User: The target is a flavin reductase from Plantactinospora: MYGPHARFRPHTPARPSFRCRTCGAPWPCQPARLGLLRAYRDNRIGLLVYLASQLQHALQDLPTTDPRELSARIVYWLPRSRPP
The starting antibody Fv is: VH: QVQLVQSGAEVKKPGSSVKVSCKASGYTFTNPLIHWVRQAPGQGLEWMGEIATGSGYTDYNQRFKGRVTITADESTSTAYMELSSLRSEDTAVYYCARLLLRPGNSEDIWGQGTLVTVSS VL: DIVMTQTPLSLSVTPGQPASISCRSSQSLVDDDGDNLLHWYLQKPGQSPQLLIYEASNRASGVPDRFSGSGSGTDFTLKISRVEAEDVGVYYCMQKLHLPFTFGQGTKLEIK

A model of the two together, with the target as the first chain:
Amino acid sequence: MYGPHARFRPHTPARPSFRCRTCGAPWPCQPARLGLLRAYRDNRIGLLVYLASQLQHALQDLPTTDPRELSARIVYWLPRSRPP
Amino acid sequence: QVQLVQSGAEVKKPGSSVKVSCKASGYTFTNPLIHWVRQAPGQGLEWMGEIATGSGYTDYNQRFKGRVTITADESTSTAYMELSSLRSEDTAVYYCARLLLRPGNSEDIWGQGTLVTVSS
Amino acid sequence: DIVMTQTPLSLSVTPGQPASISCRSSQSLVDDDGDNLLHWYLQKPGQSPQLLIYEASNRASGVPDRFSGSGSGTDFTLKISRVEAEDVGVYYCMQKLHLPFTFGQGTKLEIK
């Protein structure tokens, strides 16, 4: 099956699991990370604002997970150098 | 095509640790997620935790918090589950599995299981 | 933890007759896309579990159409329209919406 008949599902977090809607991995999955870096390649502040809002949702959804682990997972995966 | 092959059966004493390996072969890159599930003799299935091999992120069933450590070595395509402070109730078959939230075009793949016996 | 309750725990069926297995969760299994993150597995004697039904109602690849799943929210059903000898084993429902992921107790299906 090709192209338009495949249903697009974004690599965004499903709630309340906070797993990728498409692949099921803990969000952000690898495709989500790459897509975010590409989409925000000239807007690092916008990316950080977006990730901070997602961290807020993850804290609500995953109350038993250590907030430091969630912060590392959701925000601190970002490379220190410029995005490609 | 994709297989998960686990290390062999082990007999352990209470208080010791066990580390079970799970080697993937024929593996195609699509956000691999390796789960660990155990089954005591004559009992049901119990989810222990998972690792997202690309990101290294782990999640654990809090029932095993502090006793289970899941790791992966991408260079050898091998995941590991280590369970410490073993008790007799930890006697079980331990499975590694690639369980997809949305299987779609990909299949769930299970290892053959590793029997761990904890006895005095 | 989400408790998954299966009924019956054991089922003895004459070949060719239907079978039905219920799975009830202690919380809704619907995500914000409206999908039910409830899956059915079969563990045949001496084998690892295998996926039968994903997201409540979708048959996995290679699963015969005599298997069907239904339900939403907290109540789910697996049906086998005509039981065959190869269907023996233990059936498990599993939820993947809330950590930790949890399984039902299992339903053992035997041929009468």
Where do they meet?

Model: H: and L: mark the binder's heavy and light chains, each numbered sequentially; target residues have no prefix. Structures and effects on binding are all computed, not measured.

The site is mostly loops and rich in arginine. H:E50 and H:D59 pair with R19, while L:D32, L:D33 and L:D35 engage R21 or R9. H:L101, H:L33 and H:Y57 cover G24, A25 and P26. L:L97 and L:H98 rest on P16, and L:F101 on R19.

User: Does the H:A52->V variant bind more tightly than the start?

Model: Yes, far more tightly, by prediction, and it becomes the working design. Alanine only grazes P26, whereas valine's branched side chain sits against the ring, probably filling space better. The pose shifts: H:L33 reaches P26, H:Y57 reaches E69, and H:D59 trades its R19 salt bridge for a hydrogen bond to T65.

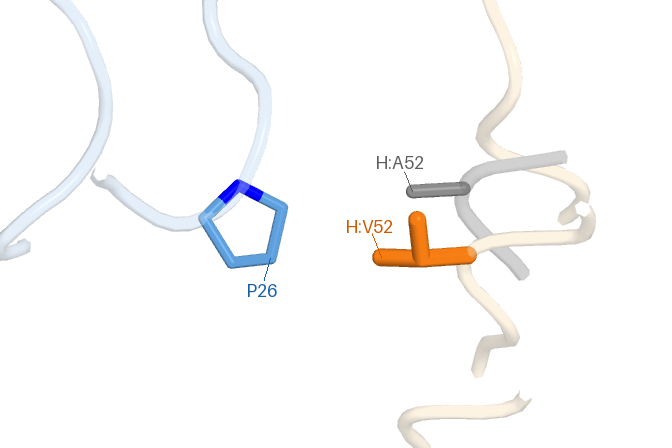
H:A52->V beside P26, with the old side chain gray, the new one orange and target residues blue. Dashes in these pictures mark polar contacts in a single prediction; only those that persist from model to model count as bonds in the text.

User: Does L:Y54->Q + L:F101->Q leave affinity intact?

Model: Yes, predicted affinity is intact, though the working design stays unchanged. Neither residue at L:54 makes steady contact. Glutamine at L:101 gives up most of the ring's packing against R19, and L:H98 leaves P16, apparently at little net cost.

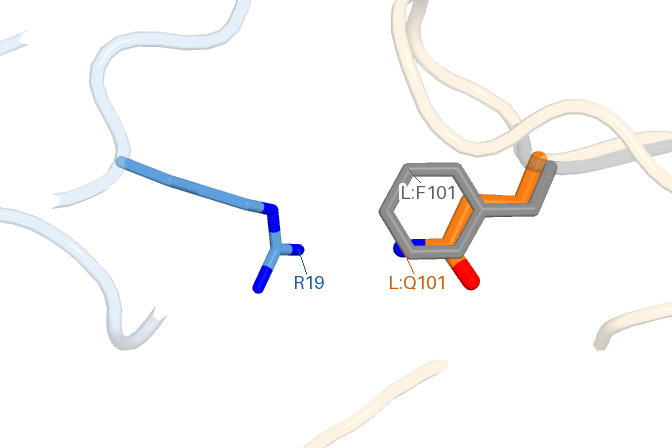
L:F101->Q beside R19.

User: Does H:Y57->W + L:D35->F bind less well than the working design?

Model: No, it is predicted to bind just as well, and is not adopted. Tryptophan spreads onto T65 and L70 but loses tyrosine's hydrogen bond to R73. Phenylalanine exchanges the R9 salt bridge for packing against target H5 and R7. H:D59 returns from T65 to R19, and L:H98 leaves P16. Gains and losses may cancel.

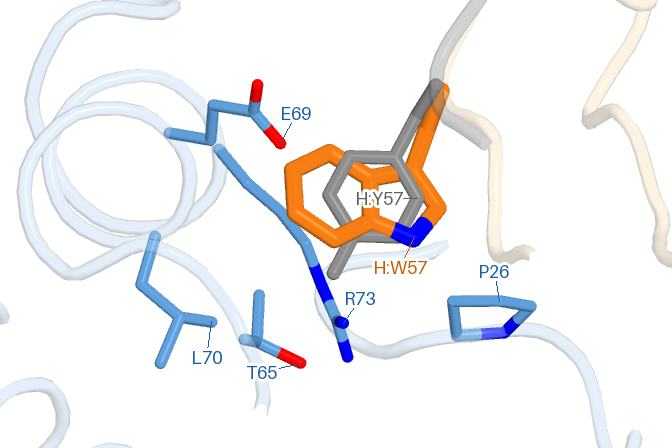
H:Y57->W with P26, T65, E69, L70 and R73.

User: How would you describe the impact of H:L33->I + H:N105->S?

Model: Positive, the predictions say, and both replacements carry forward. Isoleucine, branching nearer the backbone, keeps P26 and adds A25. Serine drops asparagine's faint contact with T22 and C23. Better nonpolar fit is plausible, but neither replacement is tested alone.

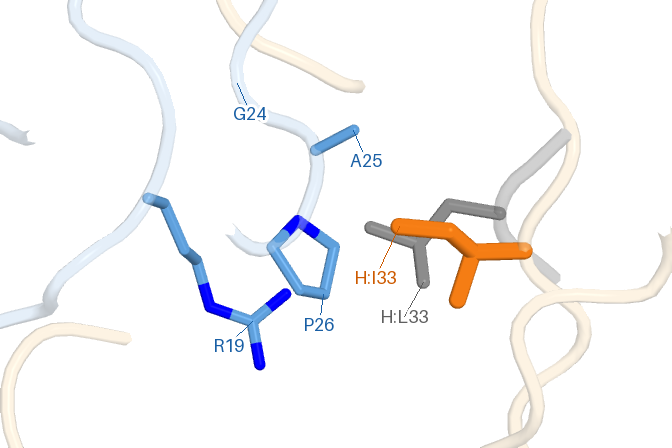
H:L33->I with R19, G24, A25 and P26.

User: Does H:P103->E + L:F101->V bind more tightly?

Model: No, it is expected to bind far less tightly. Proline has no steady contact, and glutamate merely brushes Y2. Valine loses the ring's contact with R19. Since glutamine at L:101 is tolerated in an earlier pair, that loss may not be the whole explanation.

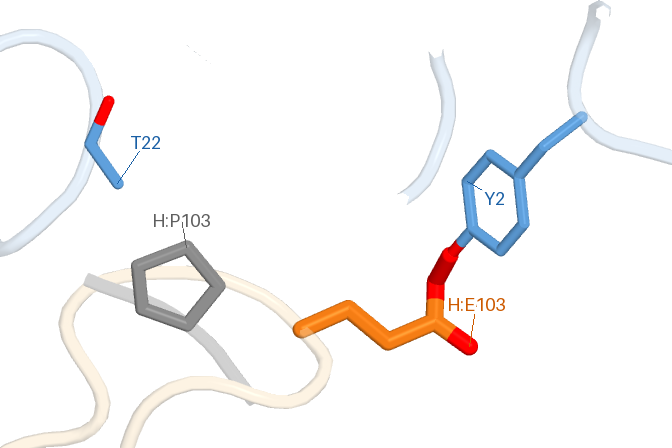
H:P103->E near Y2 and T22.

User: Does H:E50->Y + L:L99->I preserve affinity?

Model: No, computed affinity drops sharply. Beforehand, H:E50 pairs with R19, and L:L99 only skims the target. The variant cannot be placed reliably, so its contacts are unknown; replacing the acid with a bulky neutral ring is a plausible cause.

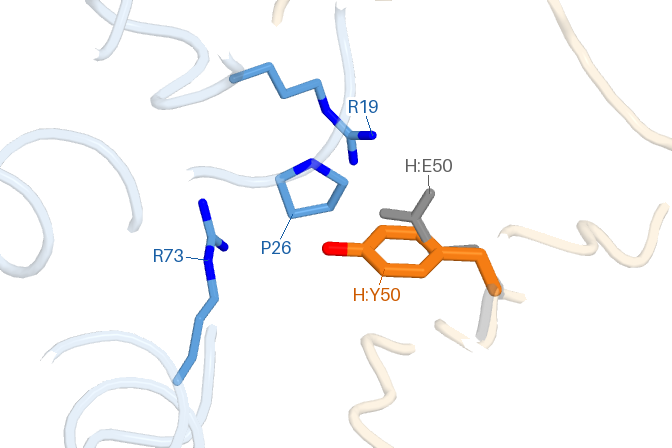
H:E50->Y laid onto the earlier design's pose, with R19, P26 and R73.

User: Does H:P103->S + H:G104->L bind less well?

Model: No, about as well in the predictions, and the working design stands. Neither loop position holds the target before or after, which may explain the tolerance.

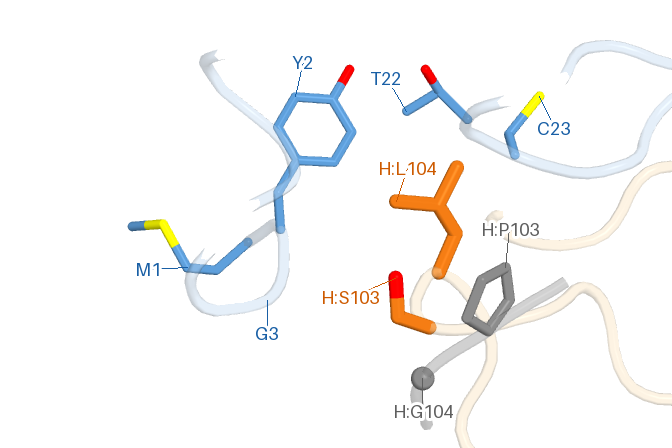
H:P103->S + H:G104->L near M1, Y2, G3, T22 and C23.

User: What is the impact of H:R102->I?

Model: Most likely negative, as modelled. Arginine lies against C23, while the shorter isoleucine only grazes T22, and H:D59 loses its packing against T65. Arginine's reach may matter here.

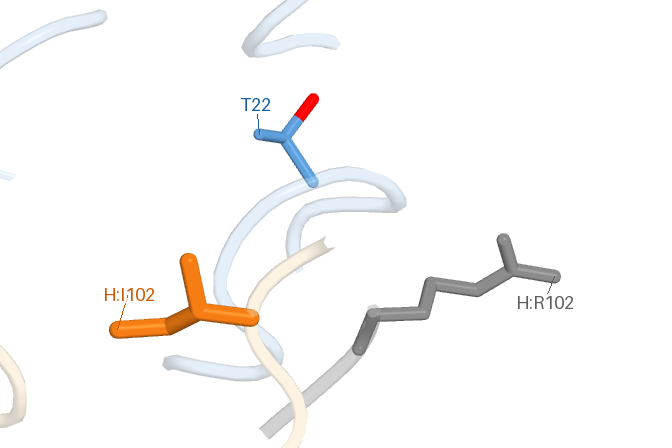
H:R102->I near T22, with the old binder laid onto the new pose.

User: Does H:E50->D bind more tightly?

Model: No, far less tightly, by prediction. Aspartate keeps the charge but is a methylene shorter, and no dependable pose emerges. This suggests that the R19 salt bridge needs glutamate's length.

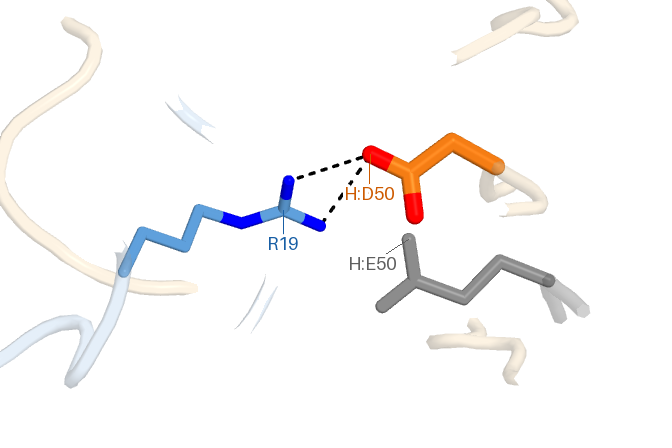
H:E50->D beside R19.

User: Does H:D59->Y + L:F101->Y leave affinity intact?

Model: No, predicted affinity falls steeply. L:Y101 adds a hydrogen bond to R19, but H:Y59 abandons T65 for P26. The pose shifts, H:Y57 loses its E69 contact and R73 hydrogen bond, and L:D33 stops packing against R21. These losses seem to outweigh the new bond.

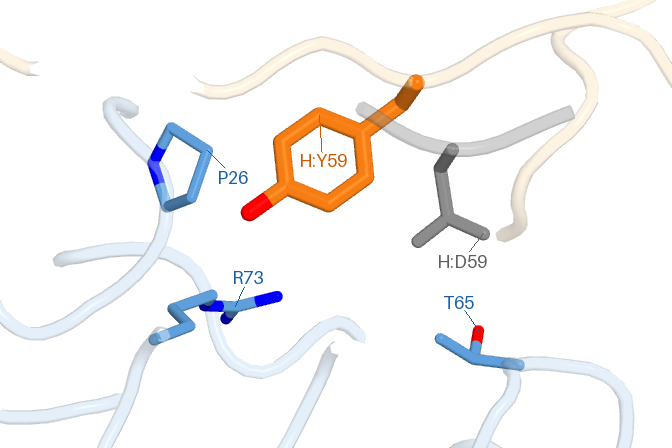
H:D59->Y with P26, T65 and R73.

User: Does H:I33->Y + H:G104->K bind less well?

Model: Yes, modelled binding is much weaker, with no trustworthy pose. Tyrosine may be too large for isoleucine's place against A25 and P26. H:G104 has no steady contact, but lysine there could also contribute.

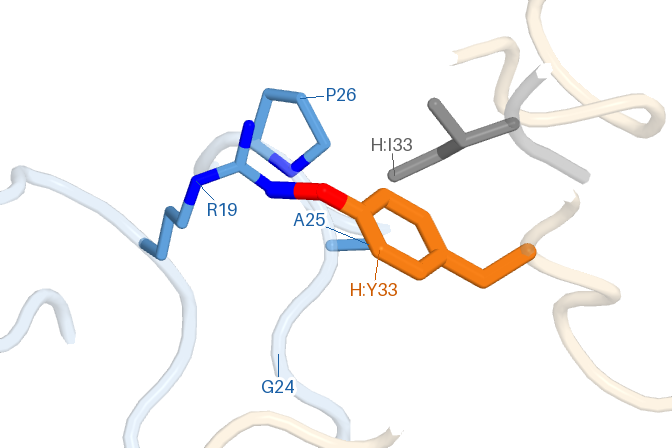
H:I33->Y with R19, G24, A25 and P26.

User: How does H:D59->Y alone affect binding?

Model: The predicted effect is strongly negative. Aspartate hydrogen-bonds to T65, whereas tyrosine just brushes T64 and T65. H:Y57 again loses its E69 contact and R73 hydrogen bond, and H:Q62 its bond to the T64 backbone. The ring apparently unsettles this polar patch, which could also explain the earlier step containing it.

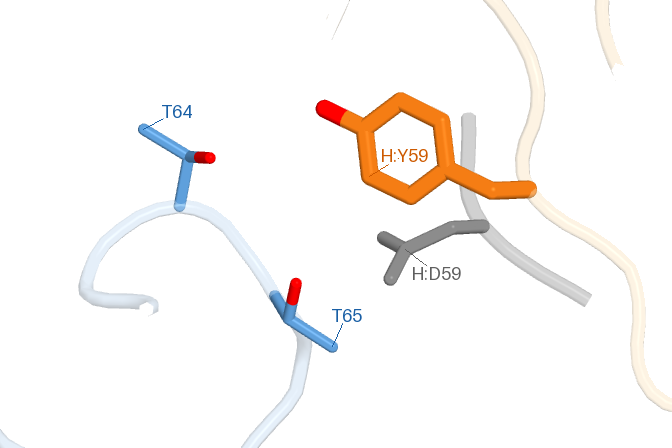
H:D59->Y beside T64 and T65.

User: Does H:I33->T + H:L101->F bind more tightly?

Model: No, about as tightly, by computation, so it is not kept. Threonine retains only a light touch on P26, phenylalanine loses leucine's G24 contact, and L:K96 approaches the similarly charged R19. The contacts do not explain why this costs so little.

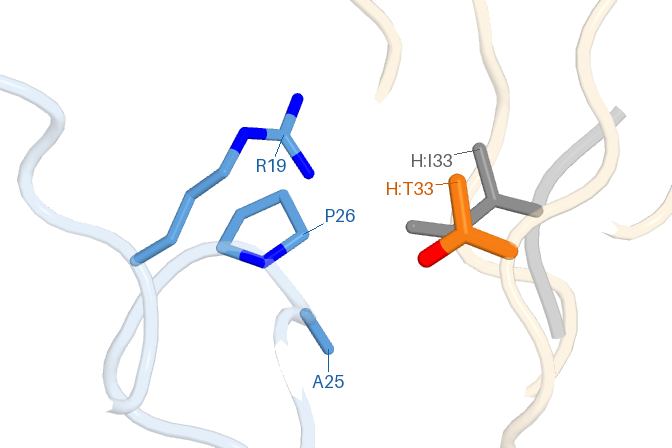
H:I33->T with R19, A25 and P26.

User: Does affinity survive H:I33->R + H:S55->T?

Model: No, expected affinity drops greatly, and the pose is uncertain. Arginine brings length and positive charge to a nonpolar contact near R19, a likely mismatch. H:S55 only grazes R33, and threonine's share of the effect is unknown.

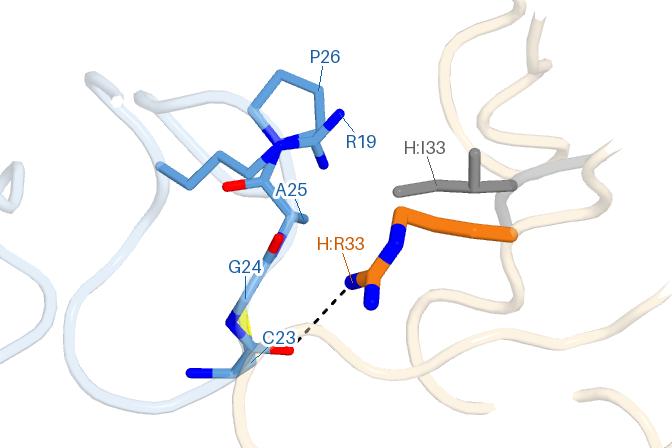
H:I33->R with R19, C23, G24, A25 and P26.

User: Does H:S55->G + L:E55->R bind less well?

Model: Yes, it is predicted to. Glycine gives up serine's slight R33 contact, and arginine replaces an unengaged acid with positive charge near R9, probably repelling it. H:D59's packing against T65 and H:Q62's bond to T64 also disappear.

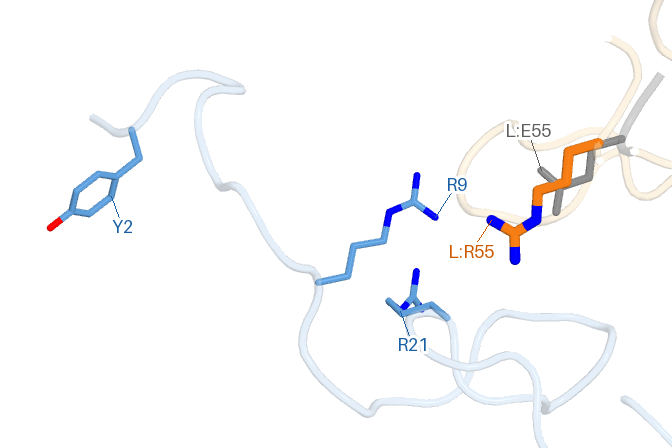
L:E55->R with Y2, R9 and R21.

User: How would you describe the impact of H:S55->Q + H:L100->K?

Model: Positive, according to the predictions, and both join the working design. The longer glutamine lies against R33 and hydrogen-bonds to it, where serine hardly reaches. H:100 has no steady contact either way. The R33 interaction is a plausible reason, though this step does not isolate it.

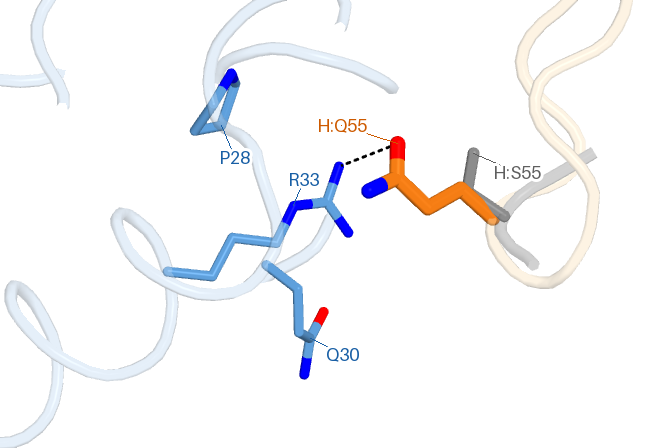
H:S55->Q with P28, Q30 and R33.

User: Does H:Q55->D + H:R102->E bind more tightly?

Model: No, far less tightly, as computed. Aspartate replaces glutamine's hydrogen bond and packing with a salt bridge to R33, and glutamate turns a like-charge encounter with R9 into a salt bridge. However, H:D59 loses packing against T65, L:D33 loses packing against R21, and H:Q62 loses its T64 bond. Matching charges apparently cannot compensate for the altered fit.

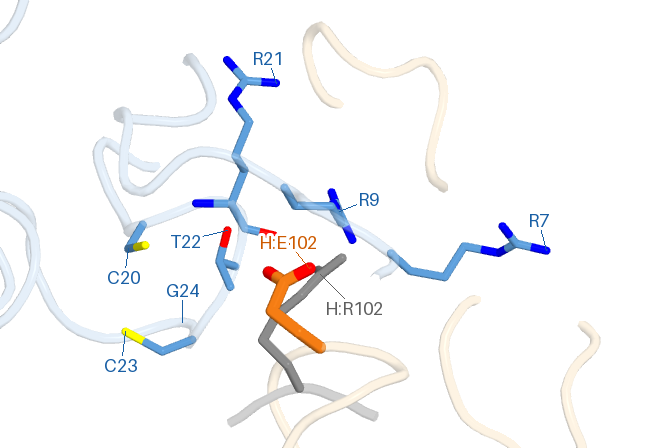
H:R102->E with R9, R21, T22, C23 and nearby target residues.

User: Does H:E50->Q leave affinity intact?

Model: No, predicted affinity drops heavily. Glutamine is similar in size but neutral, and the R19 salt bridge vanishes. So do H:I33's contact with A25, H:D59's packing against T65 and H:Q62's bond to T64. Together with the aspartate step, this suggests that both charge and length matter.

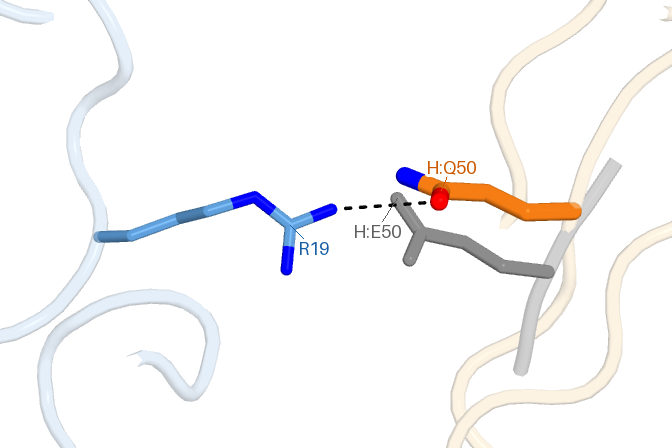
H:E50->Q beside R19.

User: Which design is best overall?

Model: The one carrying H:L33->I + H:A52->V + H:S55->Q + H:L100->K + H:N105->S. It is predicted to bind far better than the start, with a confidently modelled interface.

Its sequence is: VH: QVQLVQSGAEVKKPGSSVKVSCKASGYTFTNPIIHWVRQAPGQGLEWMGEIVTGQGYTDYNQRFKGRVTITADESTSTAYMELSSLRSEDTAVYYCARLKLRPGSSEDIWGQGTLVTVSS VL: DIVMTQTPLSLSVTPGQPASISCRSSQSLVDDDGDNLLHWYLQKPGQSPQLLIYEASNRASGVPDRFSGSGSGTDFTLKISRVEAEDVGVYYCMQKLHLPFTFGQGTKLEIK

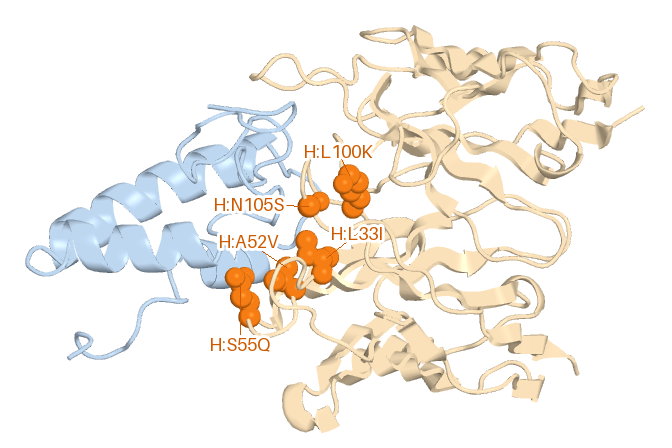
The final complex, with the target pale blue, the binder pale orange and side chains that differ from the start as orange spheres.

User: What does this target want from a binder?

Model: The predictions favor glutamate at H:50 for R19, and compact branched side chains around A25 and P26: valine at H:52 and isoleucine at H:33, where threonine is also tolerated in a pair. They favor aspartate at H:59 for T65, arginine at H:102 along C23 and G24, and probably glutamine at H:55 for R33. An aromatic H:57 against E69 and R73, H:Q62 at T64, and the acids L:D32 and L:D33 around R21 and R9 support the interface.

They argue against shortening or neutralizing H:E50 and against tyrosine at H:59. With less certainty, because the replacements come in pairs, they disfavor large side chains at H:33 and added positive charge at L:55. Even on this arginine-rich surface, avoid adding salt bridges at the expense of existing packing and hydrogen bonds.